# Fitting a minibinder to a 3'-5' exonuclease

The surface this binder covers, on a 3'-5' exonuclease from Desulfobulbaceae, is a mix of helices and loops. It includes a greasy patch around a methionine, a loop carrying a lysine, and a stretch rich in arginines. The binder has 93 residues and meets this surface mainly through two helices and their neighboring loops.

Target: MQLPLSSETVIVLDFETTGMSPDHGDRPIEVGAVRIEGAMIVDRFQQLMNPGFTISRFIESLTGISNDLVAEAPDCETVMTRFADWIGDAPLVAHNAGFDSRFLDAELAALGRQRTNPMACSMLAARRLLPEAANHKLATLVRHCGIRSGTFHRALADAEMTGHLWIAMTDLLKSRHGLLAAPFPLMQELSRMGRARVGRHLQAVARQQRAATLPTGNPSWFR

Starting binder: MTFVEILQENAQDVLNEYVQDDLDAKDLAENIFDNVQNNLLKFGGYSDDTPNSYVKVEAEYEDEGDKTYYTFKVSFIYEGEWYSFILKAIKHH

Folding the sequences together gives this model.
Amino acid sequence: MQLPLSSETVIVLDFETTGMSPDHGDRPIEVGAVRIEGAMIVDRFQQLMNPGFTISRFIESLTGISNDLVAEAPDCETVMTRFADWIGDAPLVAHNAGFDSRFLDAELAALGRQRTNPMACSMLAARRLLPEAANHKLATLVRHCGIRSGTFHRALADAEMTGHLWIAMTDLLKSRHGLLAAPFPLMQELSRMGRARVGRHLQAVARQQRAATLPTGNPSWFR
Amino acid sequence: MTFVEILQENAQDVLNEYVQDDLDAKDLAENIFDNVQNNLLKFGGYSDDTPNSYVKVEAEYEDEGDKTYYTFKVSFIYEGEWYSFILKAIKHH
Repeated sequence: MQLPLSSETVIVLDFETTGMSPDHGDRPIEVGAVRIEGAMIVDRFQQLMNPGFTISRFIESLTGISNDLVAEAPDCETVMTRFADWIGDAPLVAHNAGFDSRFLDAELAALGRQRTNPMACSMLAARRLLPEAANHKLATLVRHCGIRSGTFHRALADAEMTGHLWIAMTDLLKSRHGLLAAPFPLMQELSRMGRARVGRHLQAVARQQRAATLPTGNPSWFR
Repeated sequence: MTFVEILQENAQDVLNEYVQDDLDAKDLAENIFDNVQNNLLKFGGYSDDTPNSYVKVEAEYEDEGDKTYYTFKVSFIYEGEWYSFILKAIKHH
């Protein structure tokens, strides 16, 4: 596995939705996302969207997003076109990514597009890198890492906290495990790896990275 | 579809996504647990202060030739009542 360039872009996203299943008619009503470059959040995307139907009182109460707010928002097709262009081909991250990926995939399919972005779950990555946390709910992990919670729009606030968690985990790979770089493919691999293998694997990766920086060959000017 | 049926469908999708990875039954059960708990937190009326004890995942498996057959029983509380469902998957070696 090659070391990536230091300018790697990663996008962390969160959806608020009308329910759990795009296959059964649920749609997003808010998207929030942050763009991470060089271990810093450098850009943000936030948009309410109109799912094309009245949302239940339960969803209004749960999300704090009213029918009046969604009625005035652009439709899902408009917002998701803008969002698809904004994310480009960048790697994607979400907390409980199986949930968000299904909604992203369904909305892209409605635009005639297929998601080609690789995607990773910050919850499962945290299960490998932060097994000592009390649990792996986002709020618990944020407190565990000492990440300050702010007041934002619902989806953007969660995306920003997840973004800071992702940055903290990549820093942990460097500080605790001696890695020179923590590229997205490694993070994705860790999220899919059995917890018992993580320590040994990271030792091997650290050795590989250090070996890749060593000089090769001797000066030939004595010959 | 009911809330419980959709919850089961989402959990089955997670199992299917990870079952071919180099994960044991415990790791797969944890992935299922995290999915179910997070969906209950988001849509099931729980808060971040709720203890984890409202979800339980029990795993069984059988190796047969070049395959492993997994069965997971998921049990949880929703609206004050216990529910359960079964997830199944096959890992090919």

Every structure and every effect on binding here is a computer prediction, not a measurement. Each mutant is built on the best design so far, and its swaps carry forward only if it is predicted to bind better.

## The methionine patch and the arginine-rich stretch

Is the combination Ile6→Val, Glu30→Asp and Phe43→Ile harmful or helpful? Binder Ile6 touches target Met20, binder Glu30 pairs with target Arg127, and binder Phe43 nestles among target Gly19, Met20, Ile59, Leu62 and Phe99.

Prediction: harmful, apparently. The first two swaps preserve their contacts, but the new Ile43 reaches only target Met20. Losing the ring that fills this greasy patch is the likeliest cause.

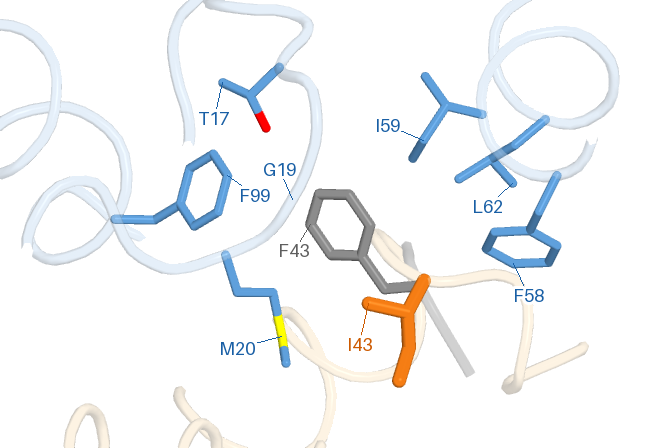
Phe43→Ile near target Met20, Ile59, Leu62 and Phe99, with the old side chain gray, the new one orange and target residues blue. These views use one predicted model apiece and draw its polar contacts as dashes; the text counts only contacts that most of the models share.

Would Glu17→Asp and Asp27→Leu change how the binder holds on? In its first helix, Glu17 forms a salt bridge with target Arg192; in its second, Asp27 rests against target Gly194.

Prediction: yes, it binds far more weakly. Both contacts survive, so they don't explain a drop this large. Trading an acid for a greasy side chain among arginines may contribute.

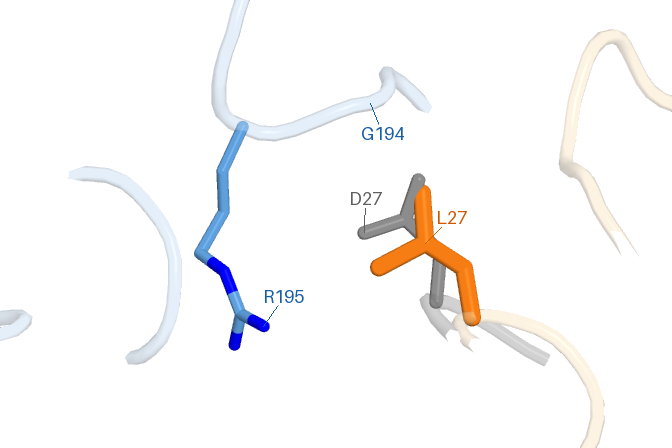
Asp27→Leu beside target Gly194 and Arg195.

Does a mutant with Glu9→Leu, Tyr18→Asp and Leu41→Gln beat the best design so far? The binder's glutamate hydrogen-bonds to target His24, its tyrosine lies against target Leu124 and Arg192, and its leucine leans on target Lys137.

Prediction: no, it's a far poorer binder. Binder positions 9 and 18 lose steady contact, and Gln41 only grazes the target lysine. All three losses could matter.

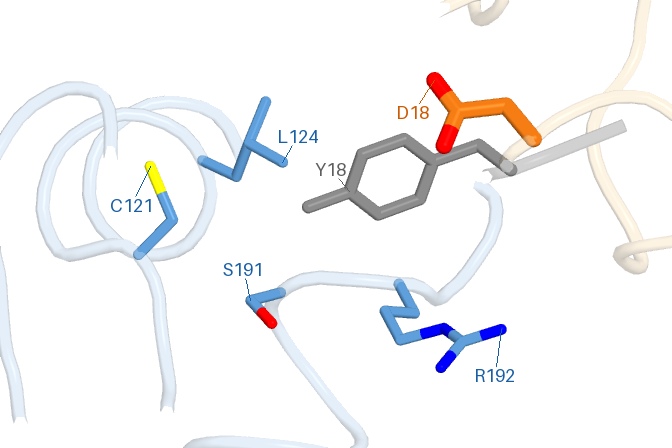
Tyr18→Asp near target Leu124 and Arg192.

Do Leu7→Phe and Leu23→Ala hurt or help? Binder Leu7 touches target Met20, while Leu23, in the loop between the binder's helices, sits against target Arg192 and Met193.

Prediction: they seem to hurt. The new Phe7 still meets target Met20, but Ala23 hardly reaches the target, and binder Phe3 loses its contact. Thinner packing is a plausible reason.

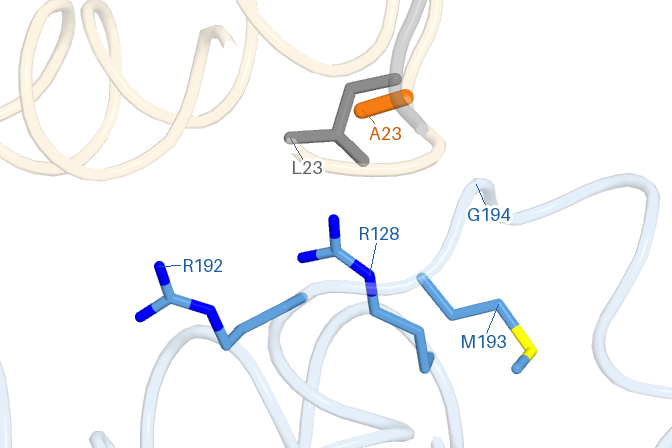
Leu23→Ala near target Arg192, Met193 and Gly194.

Would Lys26→Glu make any difference? This lysine, in the binder's second helix, has no steady partner on the target.

Prediction: yes, binding is stronger. Binder Glu26 and Glu30 both gain salt bridges to target Arg195. An acid probably suits this positive neighborhood better than a lysine does. The swap is kept.

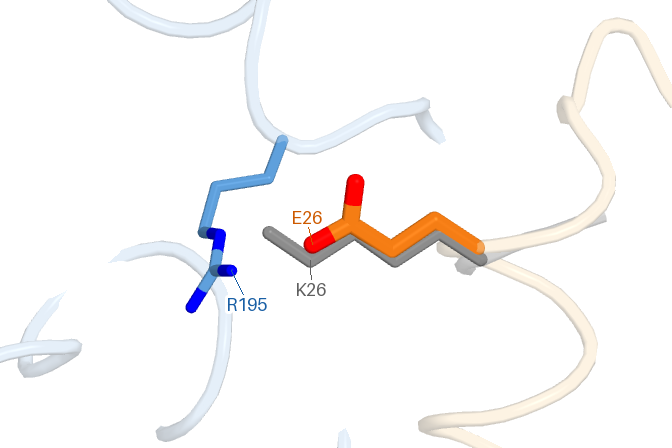
Lys26→Glu beside target Arg195.

## The second helix and its flanking loops

Is the version with Asn31→Asp and Leu41→Asp a better binder? Binder Asn31 touches target Leu124 and hydrogen-bonds to target Arg128; binder Leu41 rests on target Lys137.

Prediction: no, it's a poorer one. The new aspartates pair with target Arg128 and Lys137, but binder Glu26 loses its salt bridge and binder Asp34 loses packing. The new charge pairs may come at the expense of fit elsewhere.

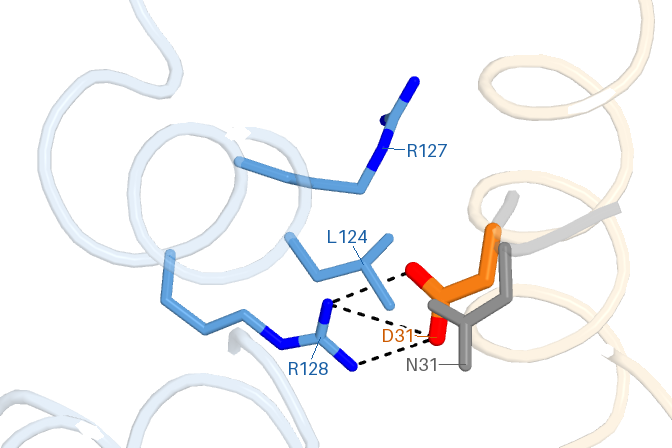
Asn31→Asp among target Leu124, Arg127 and Arg128.

Are Asn39→Tyr, Asn52→Asp and Tyr54→Asn harmful or helpful? Binder Asn39 touches target Met20 and hydrogen-bonds to target Asn96. In the following binder loop, Asn52 bonds to the backbone of target Ala134, and Tyr54 has no steady contact.

Prediction: helpful, apparently. The new Tyr39 lies against target Met20 and Phe99, the new Asp52 hydrogen-bonds to target Asn135, and binder Asn54 stays clear. These gains may outweigh the loss of binder Glu26's salt bridge, though no single swap can claim the credit. All three carry forward.

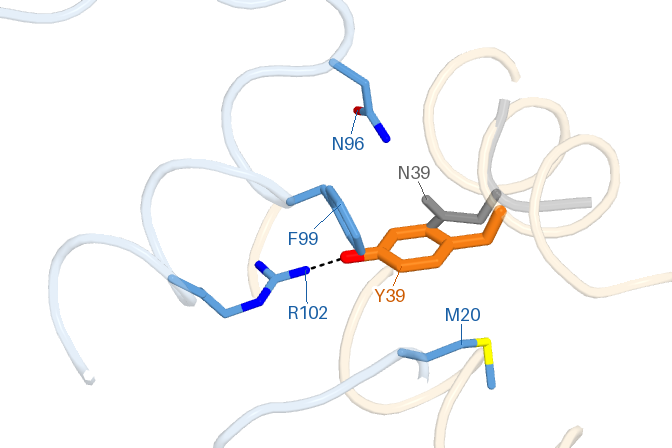
Asn39→Tyr near target Met20, Asn96 and Phe99.

Would Gln20→Asn and Ser53→Asp alter binding? Both sit in binder loops without a steady target contact.

Prediction: no, essentially not. Neither replacement engages the target either, which is probably why so little changes.

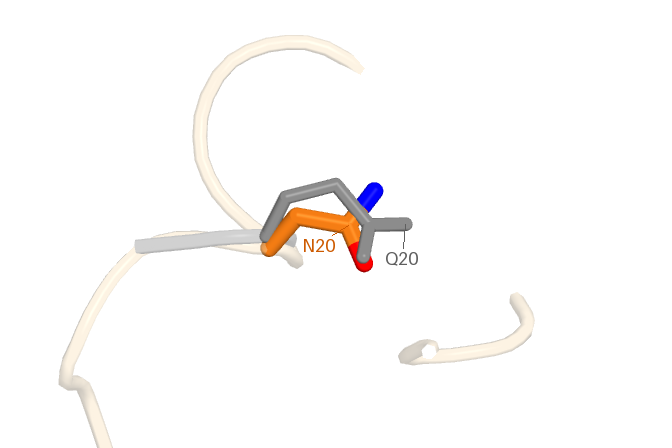
Gln20→Asn, with no target residue close enough to draw.

Do Phe33→Pro and Asn35→Asp improve on the best design so far? Binder Phe33 just brushes target Arg127, and binder Asn35 hydrogen-bonds to target Asn96.

Prediction: no, this is a poorer binder. The new Asp35 keeps its bond, but Pro33 makes no steady contact, and binder Asn31, Asn38 and Asp48 lose hydrogen bonds. Proline lacks the backbone hydrogen a helix relies on, so it may distort this one.

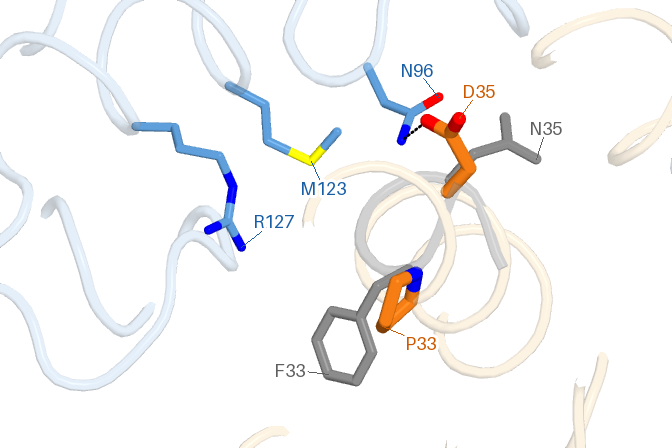
Asn35→Asp and Phe33→Pro near target Asn96, Met123 and Arg127.

Is it harmful or helpful to combine Asp24→Asn, Asn38→Asp and Tyr39→Asn? Binder Asp24 has no steady partner, binder Asn38 hydrogen-bonds to target Asn96, and binder Tyr39 covers target Met20 and Phe99.

Prediction: neither, apparently. The restored Asn39 trades target Phe99 for a hydrogen bond to target Asn96, while the new Asp38 keeps its bond and adds contact with target Met123. Either the changes offset each other or the tyrosine matters little by itself.

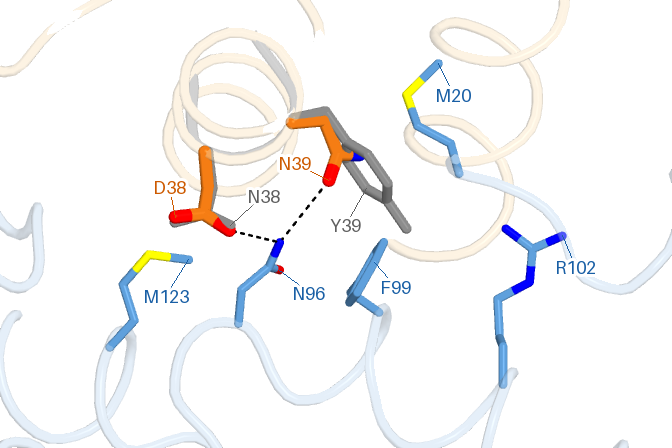
Tyr39→Asn and Asn38→Asp near target Met20, Asn96, Phe99 and Met123.

## Where acids face arginines

Would Glu30→Asp and Ile90→Val shift binding? Binder Glu30 pairs with target Arg127, while Ile90, in a binder strand, makes no steady contact.

Prediction: no, it stays about the same. The shorter acid still reaches the arginine, and the valine stays off the interface. This suggests Glu30→Asp is not the main trouble in the first mutant.

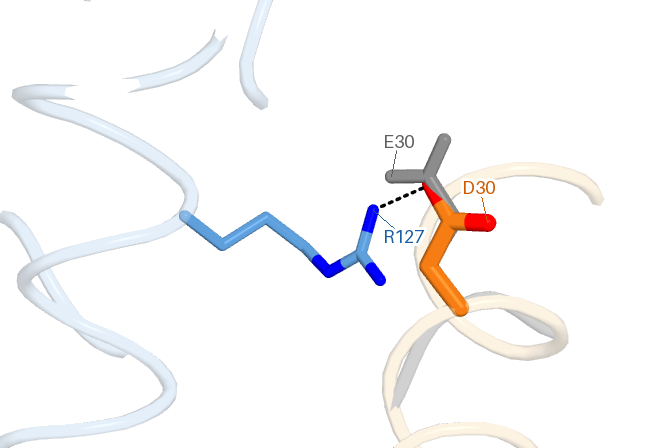
Glu30→Asp beside target Arg127.

Does Asp22→Glu make a better binder? This binder loop residue lies against target Arg197 and forms a salt bridge with it.

Prediction: no, the two are on par. Glutamate gives up the close packing but keeps the bridge, so charge seems to count for more than length here.

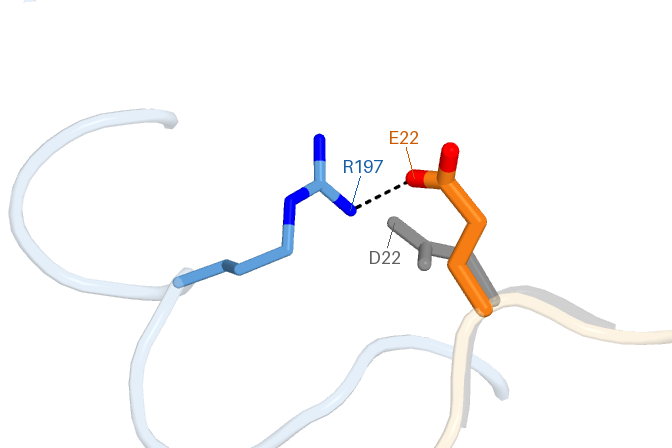
Asp22→Glu beside target Arg197.

Does Asp13→Tyr hurt or help? The aspartate, in the binder's first helix, only skims target Arg102.

Prediction: neither, it seems. The ring settles against that arginine, but the extra contact may merely make up for the lost negative charge.

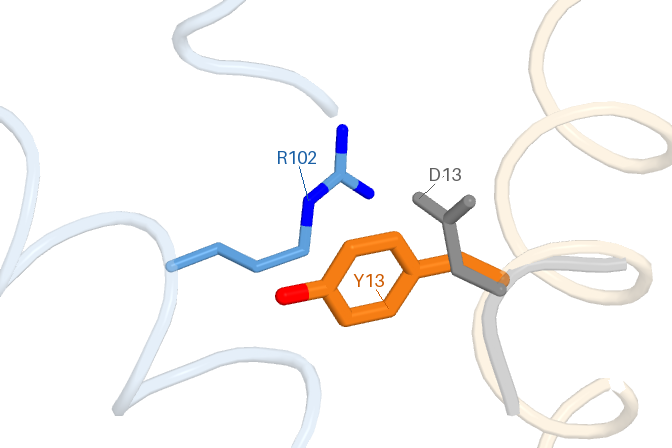
Asp13→Tyr beside target Arg102.

Would Tyr18→Thr and Asp27→Thr change the binder's grip? Its Tyr18 lies against target Leu124 and Arg192, and its Asp27 touches target Gly194 and bonds to the backbone of target Arg195.

Prediction: yes, it weakens. Binder Thr18 loses steady contact, Thr27 makes only glancing ones, and binder Glu17 loses its salt bridge to target Arg192. Both positions again look sensitive, though neither is tested alone.

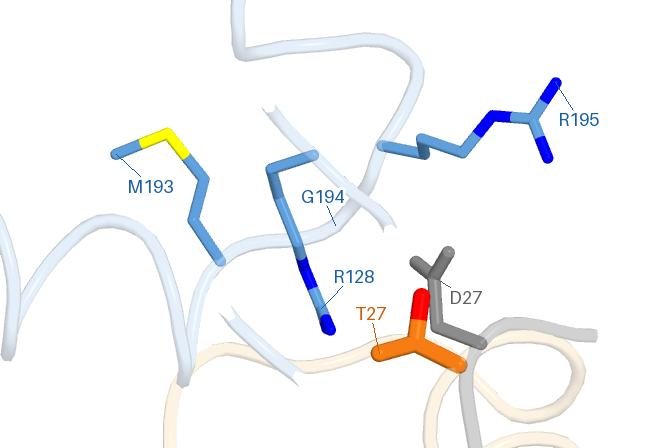
Asp27→Thr near target Arg128, Met193, Gly194 and Arg195.

## Around target Leu124, Lys137 and Asn96

Is the mutant with Val14→Phe and Leu41→Asp better than the best design so far? Val14, in the binder's first helix, has no steady contact, and binder Leu41 leans on target Lys137.

Prediction: yes, it's the better binder. The new Phe14 reaches target Leu124, and the new Asp41 adds a salt bridge to target Lys137. Both may contribute, but Leu41→Asp also appears in an earlier, poorer mutant, so that bridge guarantees nothing. Both swaps are kept.

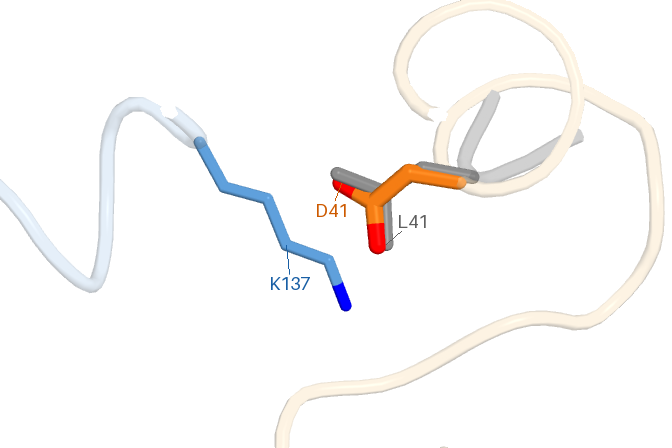
Leu41→Asp beside target Lys137.

Are Phe33→Glu and Asn38→Gln harmful or helpful? Binder Phe33 lightly touches target Arg127, while binder Asn38 hydrogen-bonds to target Asn96 and rests on target Met123.

Prediction: harmful, apparently. Binder Glu33 finds no steady partner, and Gln38 still touches target Asn96 but loses the hydrogen bond and the methionine contact. Glutamine may be too long here, although losing the phenylalanine could matter too.

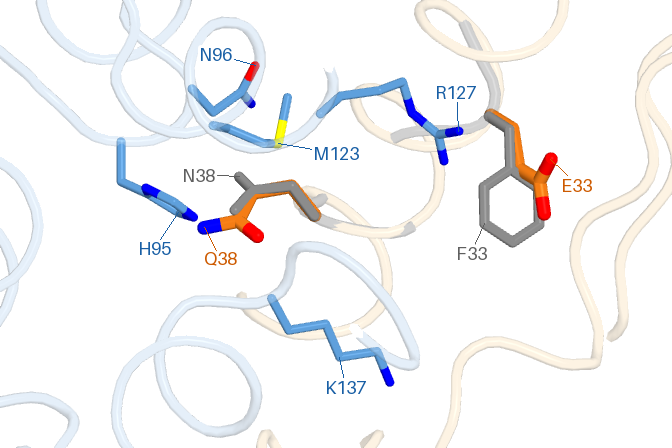
Asn38→Gln and Phe33→Glu near target Asn96, Met123 and Arg127.

Would Asp21→Glu and Tyr39→Met leave binding any different? Binder Asp21 pairs with target Arg192, and binder Tyr39 lies across target Met20 and Phe99.

Prediction: no, essentially no different. Both replacements keep those partners, suggesting that a longer acid and a flexible greasy side chain can do the same jobs.

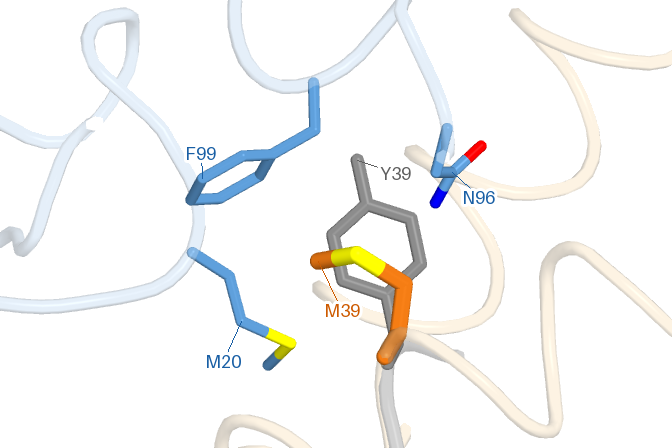
Tyr39→Met near target Met20, Asn96 and Phe99.

## The whole interface

The best design overall carries Val14→Phe, Lys26→Glu, Asn39→Tyr, Leu41→Asp, Asn52→Asp and Tyr54→Asn. It is predicted to bind far better than the starting design, with a confidently modelled interface.

Final binder: MTFVEILQENAQDFLNEYVQDDLDAEDLAENIFDNVQNYLDKFGGYSDDTPDSNVKVEAEYEDEGDKTYYTFKVSFIYEGEWYSFILKAIKHH

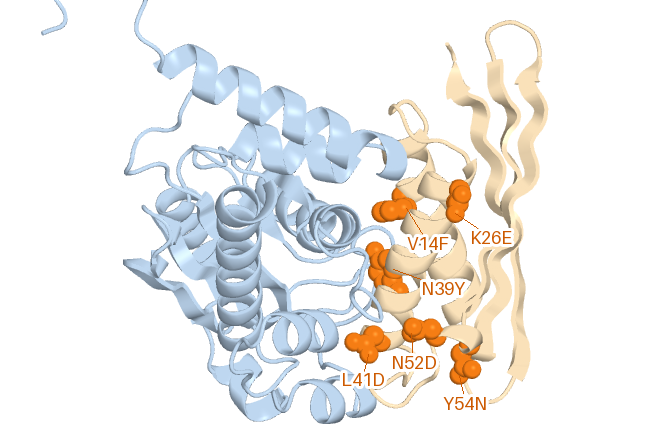
The final complex, with the target pale blue, the binder pale orange and side chains that differ from the start as orange spheres.

So what does this target want? The predictions favor large hydrophobic side chains at two sites. Binder Phe43 fills the patch around target Met20 and Phe99, with tyrosine or methionine nearby at binder position 39 (asparagine also passes in a mutant carrying Asp38). Binder Phe14 and Tyr18 cover target Leu124, while binder Leu23 lies against target Met193.

They also favor acids facing the target's positive residues, at binder positions 17, 21, 22, 26, 27, 30, 34 and 41. Glu26 has the cleanest support, as the only improvement made by a lone swap. Either acid seems acceptable at 21, 22 and 30, but that can't be assumed at 17. Short polar side chains suit binder positions 35 and 38, opposite target Asn96, and position 52, opposite target Asn135.

The warnings come from combined swaps, so they are less certain. The predictions lean against shrinking binder Tyr18, Leu23 or Phe43, replacing its Asp27, lengthening its Asn38, or putting proline or glutamate in place of its Phe33. They also caution against adding acids indiscriminately: the mutant with aspartate at binder position 31 gains salt bridges and is still predicted to bind more weakly.